# Fitting a minibinder to a bacterial sulfurtransferase

A protein surface made largely of loops poses a mixed chemical problem. On this bacterial sulfurtransferase, exposed backbone groups and nonpolar prolines lie among acidic and basic side chains. A binder must cover the nonpolar patches while replacing the hydrogen bonds that nearby polar groups would otherwise make with water.

Target sequence: MAKTFQNMVEEARQDVSPVSPEEAQHKIEQNPNTLVVDVREPSGIAETGSIPGSLNVPLGTLAIGADQQLPEEMRNAELQDRSRPVITTCALGGQATLAAKTLKDMGFTDVRFIEEGFKGWQEAGLPVEHRTTSG

Starting binder sequence: DERRERERRARALIKYWRGLLERIGKAFERGEPAAEIIFVRRLRRLRRSRDLTREEKREIIREFRRRYPRSLSRFVRRAIREFLRD

The 86-residue binder meets the site with two helices and the loop that follows them. All structures and binding effects described here are computed, not measured. Each step is compared with the reference, the best design so far, which is initially the starting binder.

## Step 1: R23L

R23L is predicted to be strongly deleterious. In the binder's first helix, R23 hydrogen-bonds to target Q30 and the backbone of E29, and lies against E29 and P32. Leucine offers nonpolar surface but cannot donate these bonds, which may be why the model finds no reliable binding arrangement.

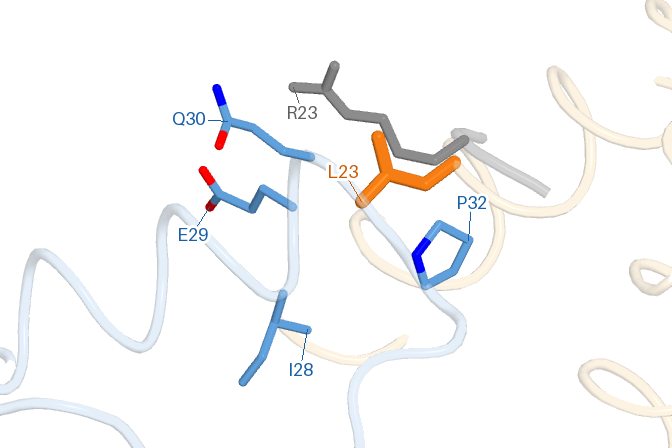
Binder substitution R23L near target E29, Q30 and P32, with the old side chain gray, the new one orange and target residues blue. Dashes in these pictures mark polar contacts in a single prediction; the discussion ignores those that don't recur across predictions.

## Step 2: R44P and R47Y

With R44P and R47Y, predicted affinity is much lower. Neither arginine, both in the second helix, touches the target consistently, so lost contacts do not explain the result. Proline lacks the amide hydrogen a helix needs and may distort this one, although the tyrosine could also contribute.

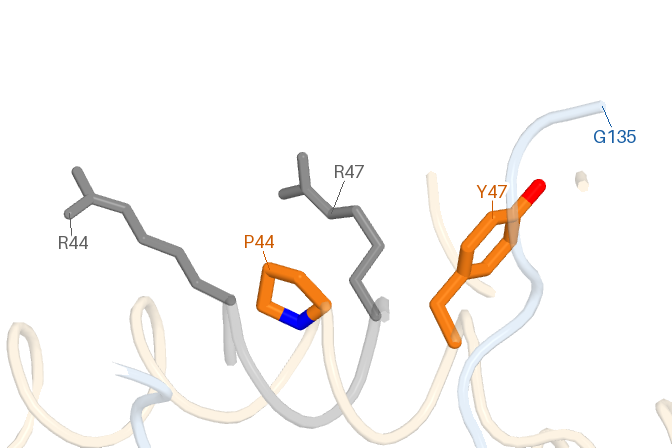
Binder substitutions R44P and R47Y, shown with target G135.

## Step 3: R45W and R48H

The variant carrying R45W and R48H is a poorer predicted binder, with an uncertain placement. From the second helix, R45 forms a salt bridge with target E78 and hydrogen-bonds to the backbone of G53 and S54. R48 lies against target R131 and G135. Both arginines are near the like charge of R131, but any relief from removing them appears insufficient, perhaps because tryptophan cannot pair with E78.

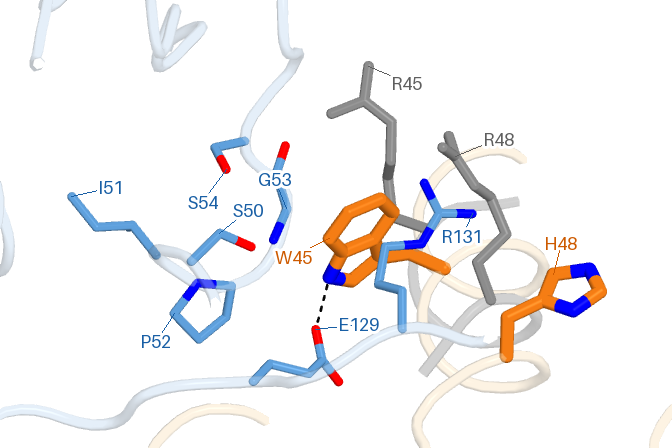
Binder substitutions R45W and R48H near target G53, S54, E129 and R131.

## Step 4: R42L and S49H

Together, R42L and S49H make the design far less likely to bind, by the model. R42, in the second helix, donates hydrogen bonds to the target backbone at P32 and T34, which leucine cannot do. The small loop residue S49 hydrogen-bonds to target E129, where histidine may be too bulky. Either change could be responsible.

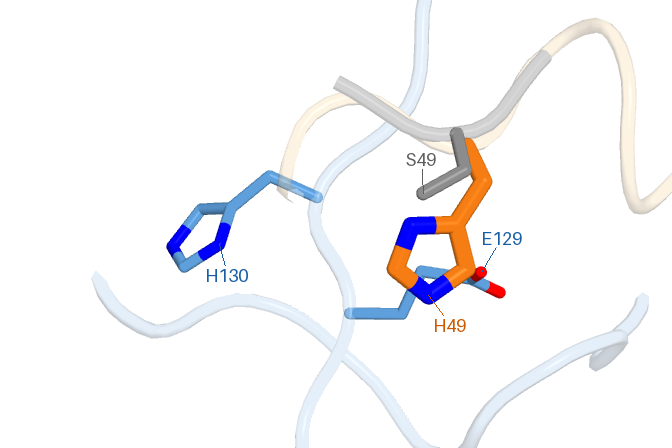
Binder substitution S49H, overlaid on the reference pose, beside target E129 and H130.

## Step 5: I38V and R45I

The combination of I38V and R45I is predicted to bind much more weakly. Valine shortens a second-helix side chain that rests on target P32 and N33. Isoleucine at 45 gives up both the salt bridge to target E78 and the side-chain bonds to the target backbone. No dependable complex emerges to separate these effects.

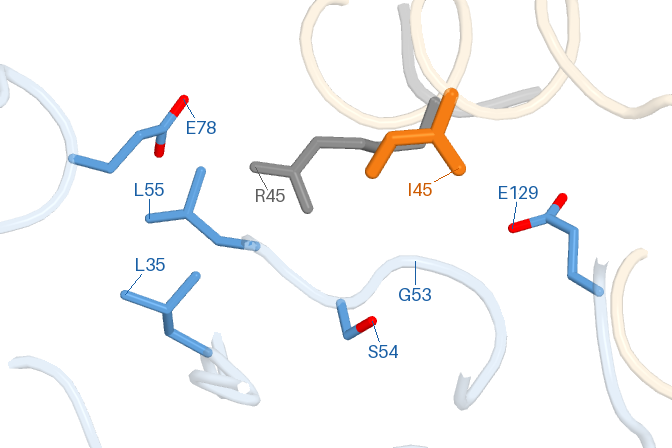
Binder substitution R45I among target L35, G53, S54, L55 and E78.

## Step 6: R45I and D51N

Pairing R45I with D51N also lowers predicted affinity sharply. Binder loop residue D51 touches target E129 and hydrogen-bonds to both the side chain and backbone of H130. Asparagine keeps its size but removes its charge. The repeated losses when R45 is replaced suggest that its polar contacts matter, although it is never changed alone.

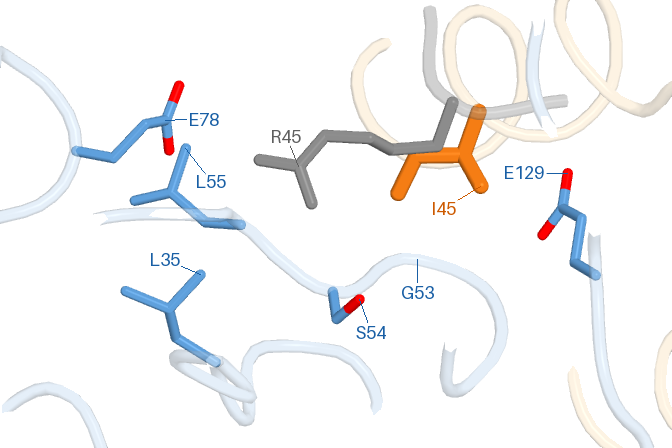
Binder substitution R45I with target G53, S54, E78 and E129.

## Step 7: R41P

R41P is predicted to be deleterious. R41 hydrogen-bonds to target N33 and lies against R84, despite their shared charge. Proline removes that repulsion, but it also removes the hydrogen bond and may bend the second helix. The model no longer places the binder with confidence.

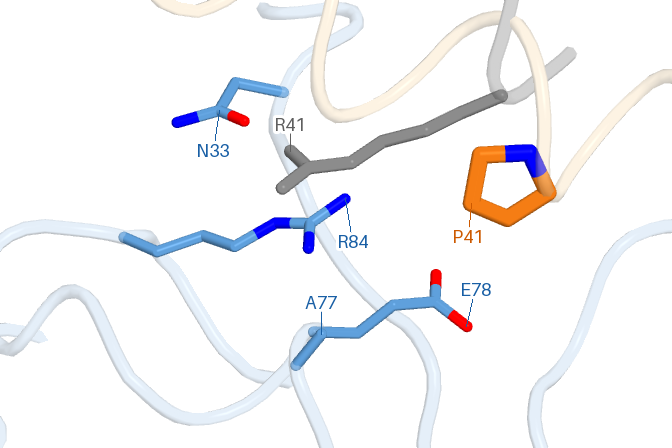
Binder substitution R41P near target N33, A77, E78 and R84.

## Step 8: L13N and W17F

L13N with W17F gives a much poorer predicted binder. In the first helix, L13 covers target P52 and part of E129, while the ring NH of W17 hydrogen-bonds to E129. Asparagine puts a polar amide against the proline, and phenylalanine has no side-chain donor. Both are plausible costs.

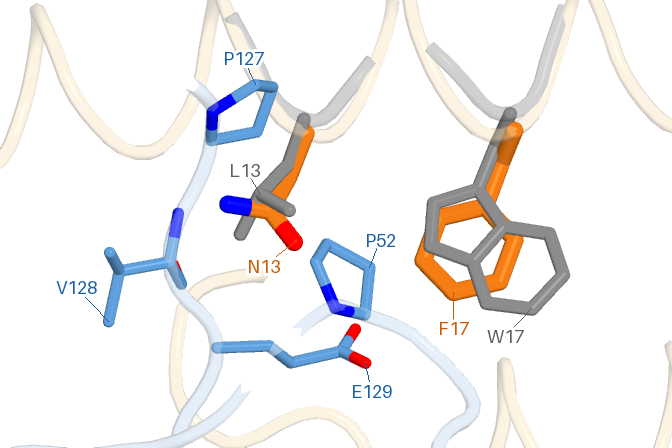
Binder substitutions L13N and W17F, overlaid on the reference pose, near target P52, P127 and E129.

## Step 9: R23E and R42A

Predicted affinity falls steeply with R23E and R42A. Glutamate cannot donate the hydrogen bonds of R23, and it brings a negative charge toward target E29. Alanine is too short to replace the contacts of R42 with the target backbone. The pair probably weakens the hold of both helices around target P32.

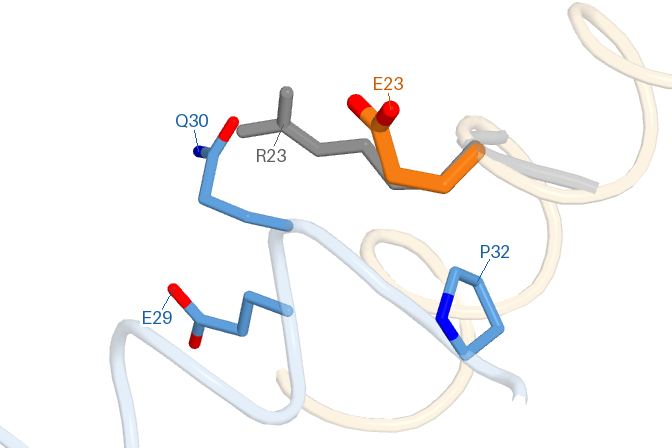
Binder substitution R23E, overlaid on the reference pose, beside target E29, Q30 and P32.

## Step 10: R50Q

R50Q is predicted to be neutral. Like arginine, glutamine at this loop position lies along target H130, R131 and T132 and makes a backbone-to-backbone hydrogen bond with H130. That bond needs no particular side chain, so the positive charge seems dispensable. The substitution is not kept.

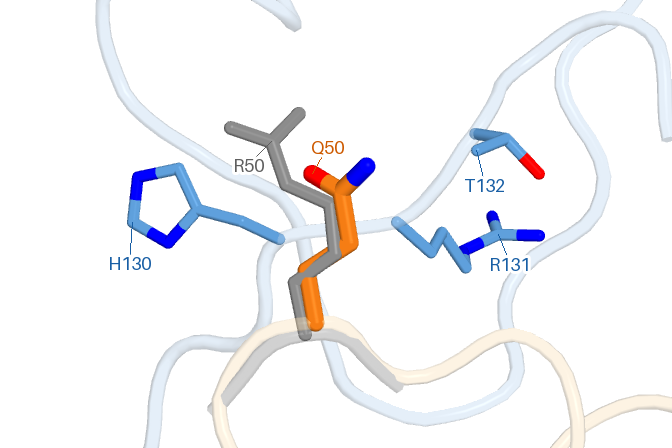
Binder substitution R50Q alongside target H130, R131 and T132.

## Step 11: I38L

With I38L, the design is much less likely to bind, by the model. Leucine is as large and nonpolar as isoleucine, but it branches one carbon farther from the backbone. The fit against target P32 and N33 may therefore depend on exact shape, though the modelled complex is too uncertain to show this.

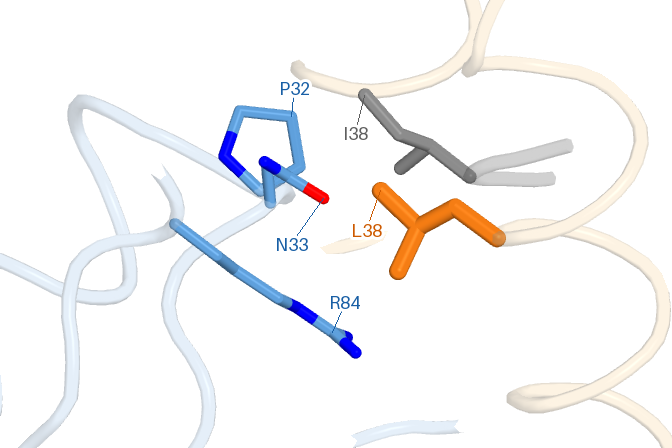
Binder substitution I38L near target P32, N33 and R84.

## Step 12: Y16M

The Y16M variant is predicted to bind far more weakly. From the first helix, Y16 sets its ring against target I28 and P52. Methionine is nonpolar but narrow and flexible, and it probably cannot cover this patch as a flat, rigid ring does.

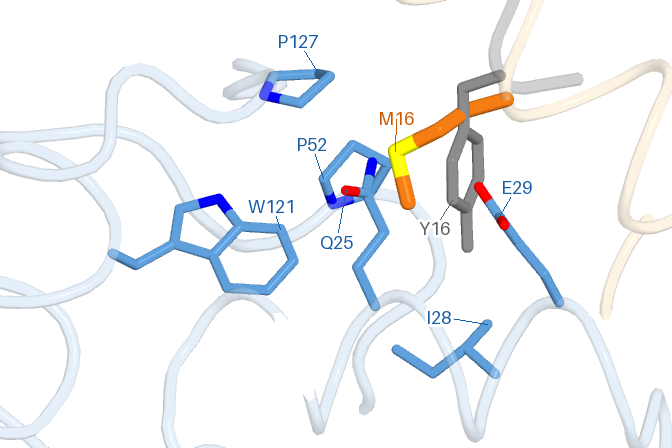
Binder substitution Y16M among target I28, E29, P52 and P127.

## Step 13: R48H and D51L

R48H and D51L are jointly predicted to be highly deleterious. Histidine at 48 could in principle keep the backbone bond to target T132, but it shortens the side chain lying against R131. Leucine at 51 cannot accept hydrogen bonds from target H130. Either may loosen this end of the interface, and the starting design remains the reference.

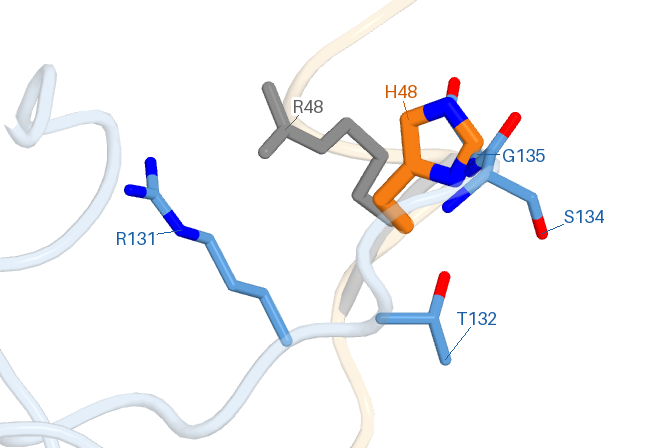
Binder substitution R48H, overlaid on the reference pose, near target R131, T132, S134 and G135.

## Step 14: Y16F and R42W

With Y16F and R42W, predicted affinity is higher. F16 keeps the ring contacts with target I28 and P52 and adds one with E29, so the tyrosine hydroxyl appears unnecessary. W42 gives up the arginine's bond to target T34 but still hydrogen-bonds to the backbone of P32, and it now covers I28, P52 and G53.

Tryptophan thus supplies both a donor and a broad nonpolar face, a combination that leucine and alanine lack. The gain cannot be assigned to either substitution alone, and it comes despite the loss of the hydrogen bond from binder W17 to target E129. Both substitutions enter the reference.

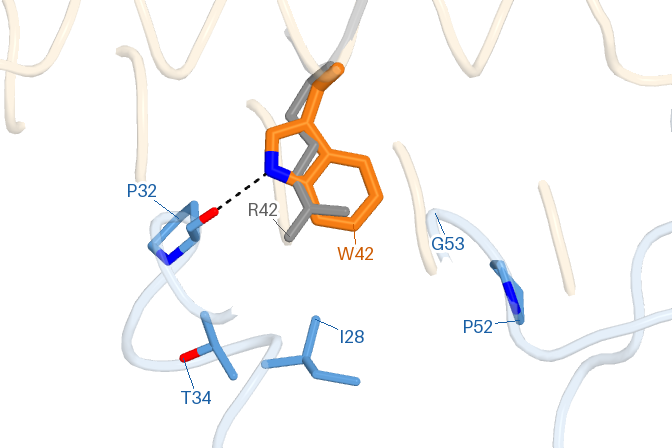
Binder substitution R42W among target I28, P32, T34, P52 and G53.

## Step 15: W17S and S49R

Adding W17S and S49R yields a far poorer predicted binder. In the reference, W17 only grazes target E129, while S49 hydrogen-bonds to it. Serine at 17 is probably too short to reach. Arginine at 49 complements the glutamate's charge but may not fit where serine sits. Neither is retained.

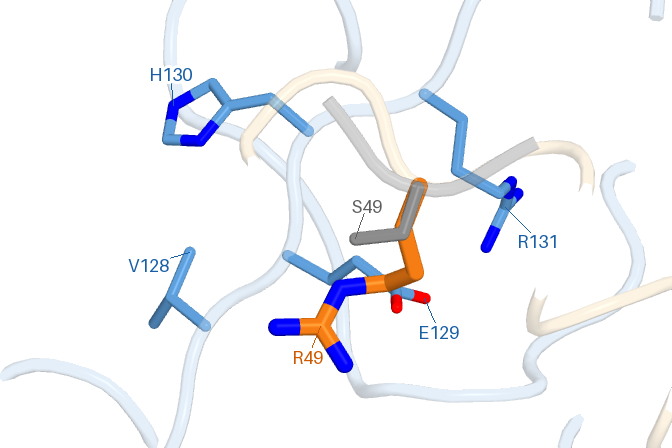
Binder substitution S49R, overlaid on the reference pose, near target E129, H130 and R131.

## Step 16: W17Y

W17Y is predicted to be beneficial. Where tryptophan made only marginal contact, tyrosine lies against target E129 and hydrogen-bonds to it. Binder A12 and F16 also gain contact with target P127. A donor at the tip of a ring seems to suit this position, since phenylalanine lacks the donor and serine the reach. This variant becomes the reference.

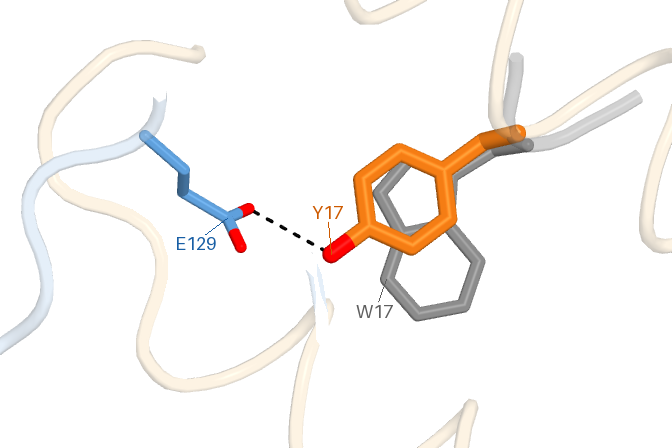
Binder substitution W17Y beside target E129.

## Step 17: L13A and R50Q

The design with L13A and R50Q is predicted to bind much more weakly. Alanine removes most of the side chain that covers target P52 and E129, whereas glutamine can keep the backbone bond to H130. Because R50Q alone was neutral in prediction, L13A is the likelier cause, although that comparison used an earlier reference. Neither is carried forward.

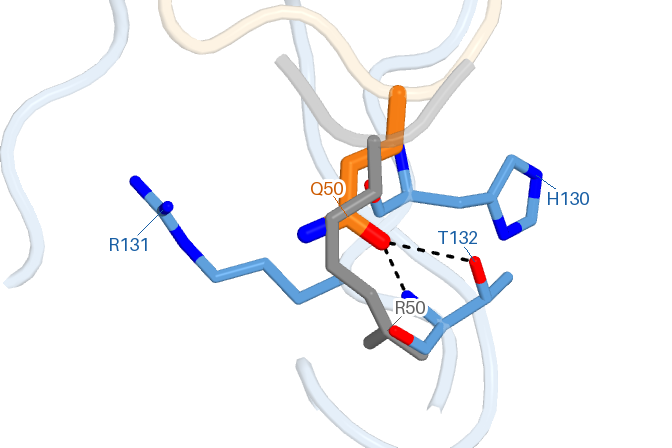
Binder substitution R50Q with target H130, R131 and T132.

## Step 18: R23K and R48E

R23K with R48E is predicted to bind more tightly. Lysine preserves the hydrogen bond to target Q30 and the contacts with Q30 and P32, acting as a long, positively charged donor where leucine and glutamate cannot. In the reference, R48 makes only a backbone bond to target T132. E48 keeps this bond, lies against target R131 and forms a salt bridge with it.

Elsewhere, binder R41 gains a salt bridge with target E78, and F16 loses contact with P127. The new charge pairs are a plausible source of the improvement, but neither substitution is tested alone. Both are kept.

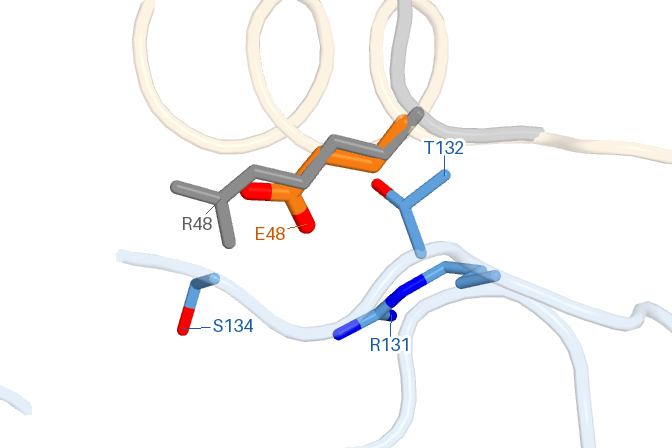
Binder substitution R48E near target R131, T132 and S134.

## The design with Y16F, W17Y, R23K, R42W and R48E

The best design overall carries these five substitutions. Its predicted affinity is much higher than that of the starting binder, and its interface is modelled with confidence.

Final binder sequence: DERRERERRARALIKFYRGLLEKIGKAFERGEPAAEIIFVRWLRRLRESRDLTREEKREIIREFRRRYPRSLSRFVRRAIREFLRD

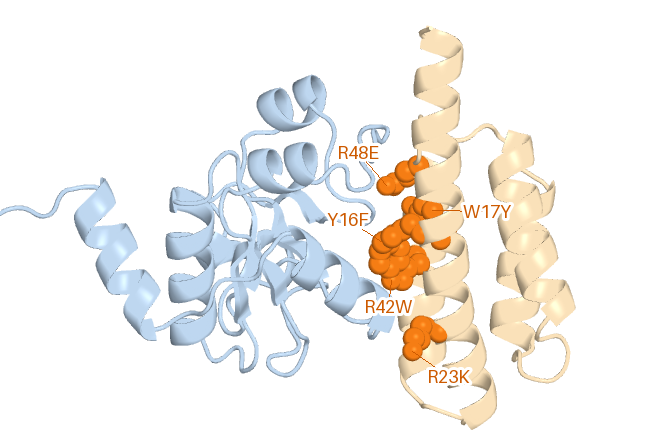
The final complex, with the target pale blue, the binder pale orange and side chains that differ from the start as orange spheres.

## What this target asks of a binder

The predictions favor close nonpolar coverage of target I28, P32 and P52. The binder provides it with leucine at 13, an aromatic ring at 16, isoleucine at 38 and tryptophan at 42, supported by the unvaried L20 and I24.

Around this patch, they favor well-placed polar partners. Binder Y17 and the small S49 hydrogen-bond to target E129, and lysine or arginine at 23 reaches Q30. Binder R41 and R45 pair with target E78, E48 pairs with R131, and D51 bonds to H130. Position 50 accepts glutamine as well as arginine. Several of these preferences rest on paired substitutions and are correspondingly less certain.

The predictions disfavor proline in the second helix, small or polar residues at 13, bulky ones at 49, and nonpolar replacements at 23, 45 or 51. Even seemingly conservative changes such as I38L and Y16M are costly in the model, which suggests that side-chain shape matters here as much as chemical class.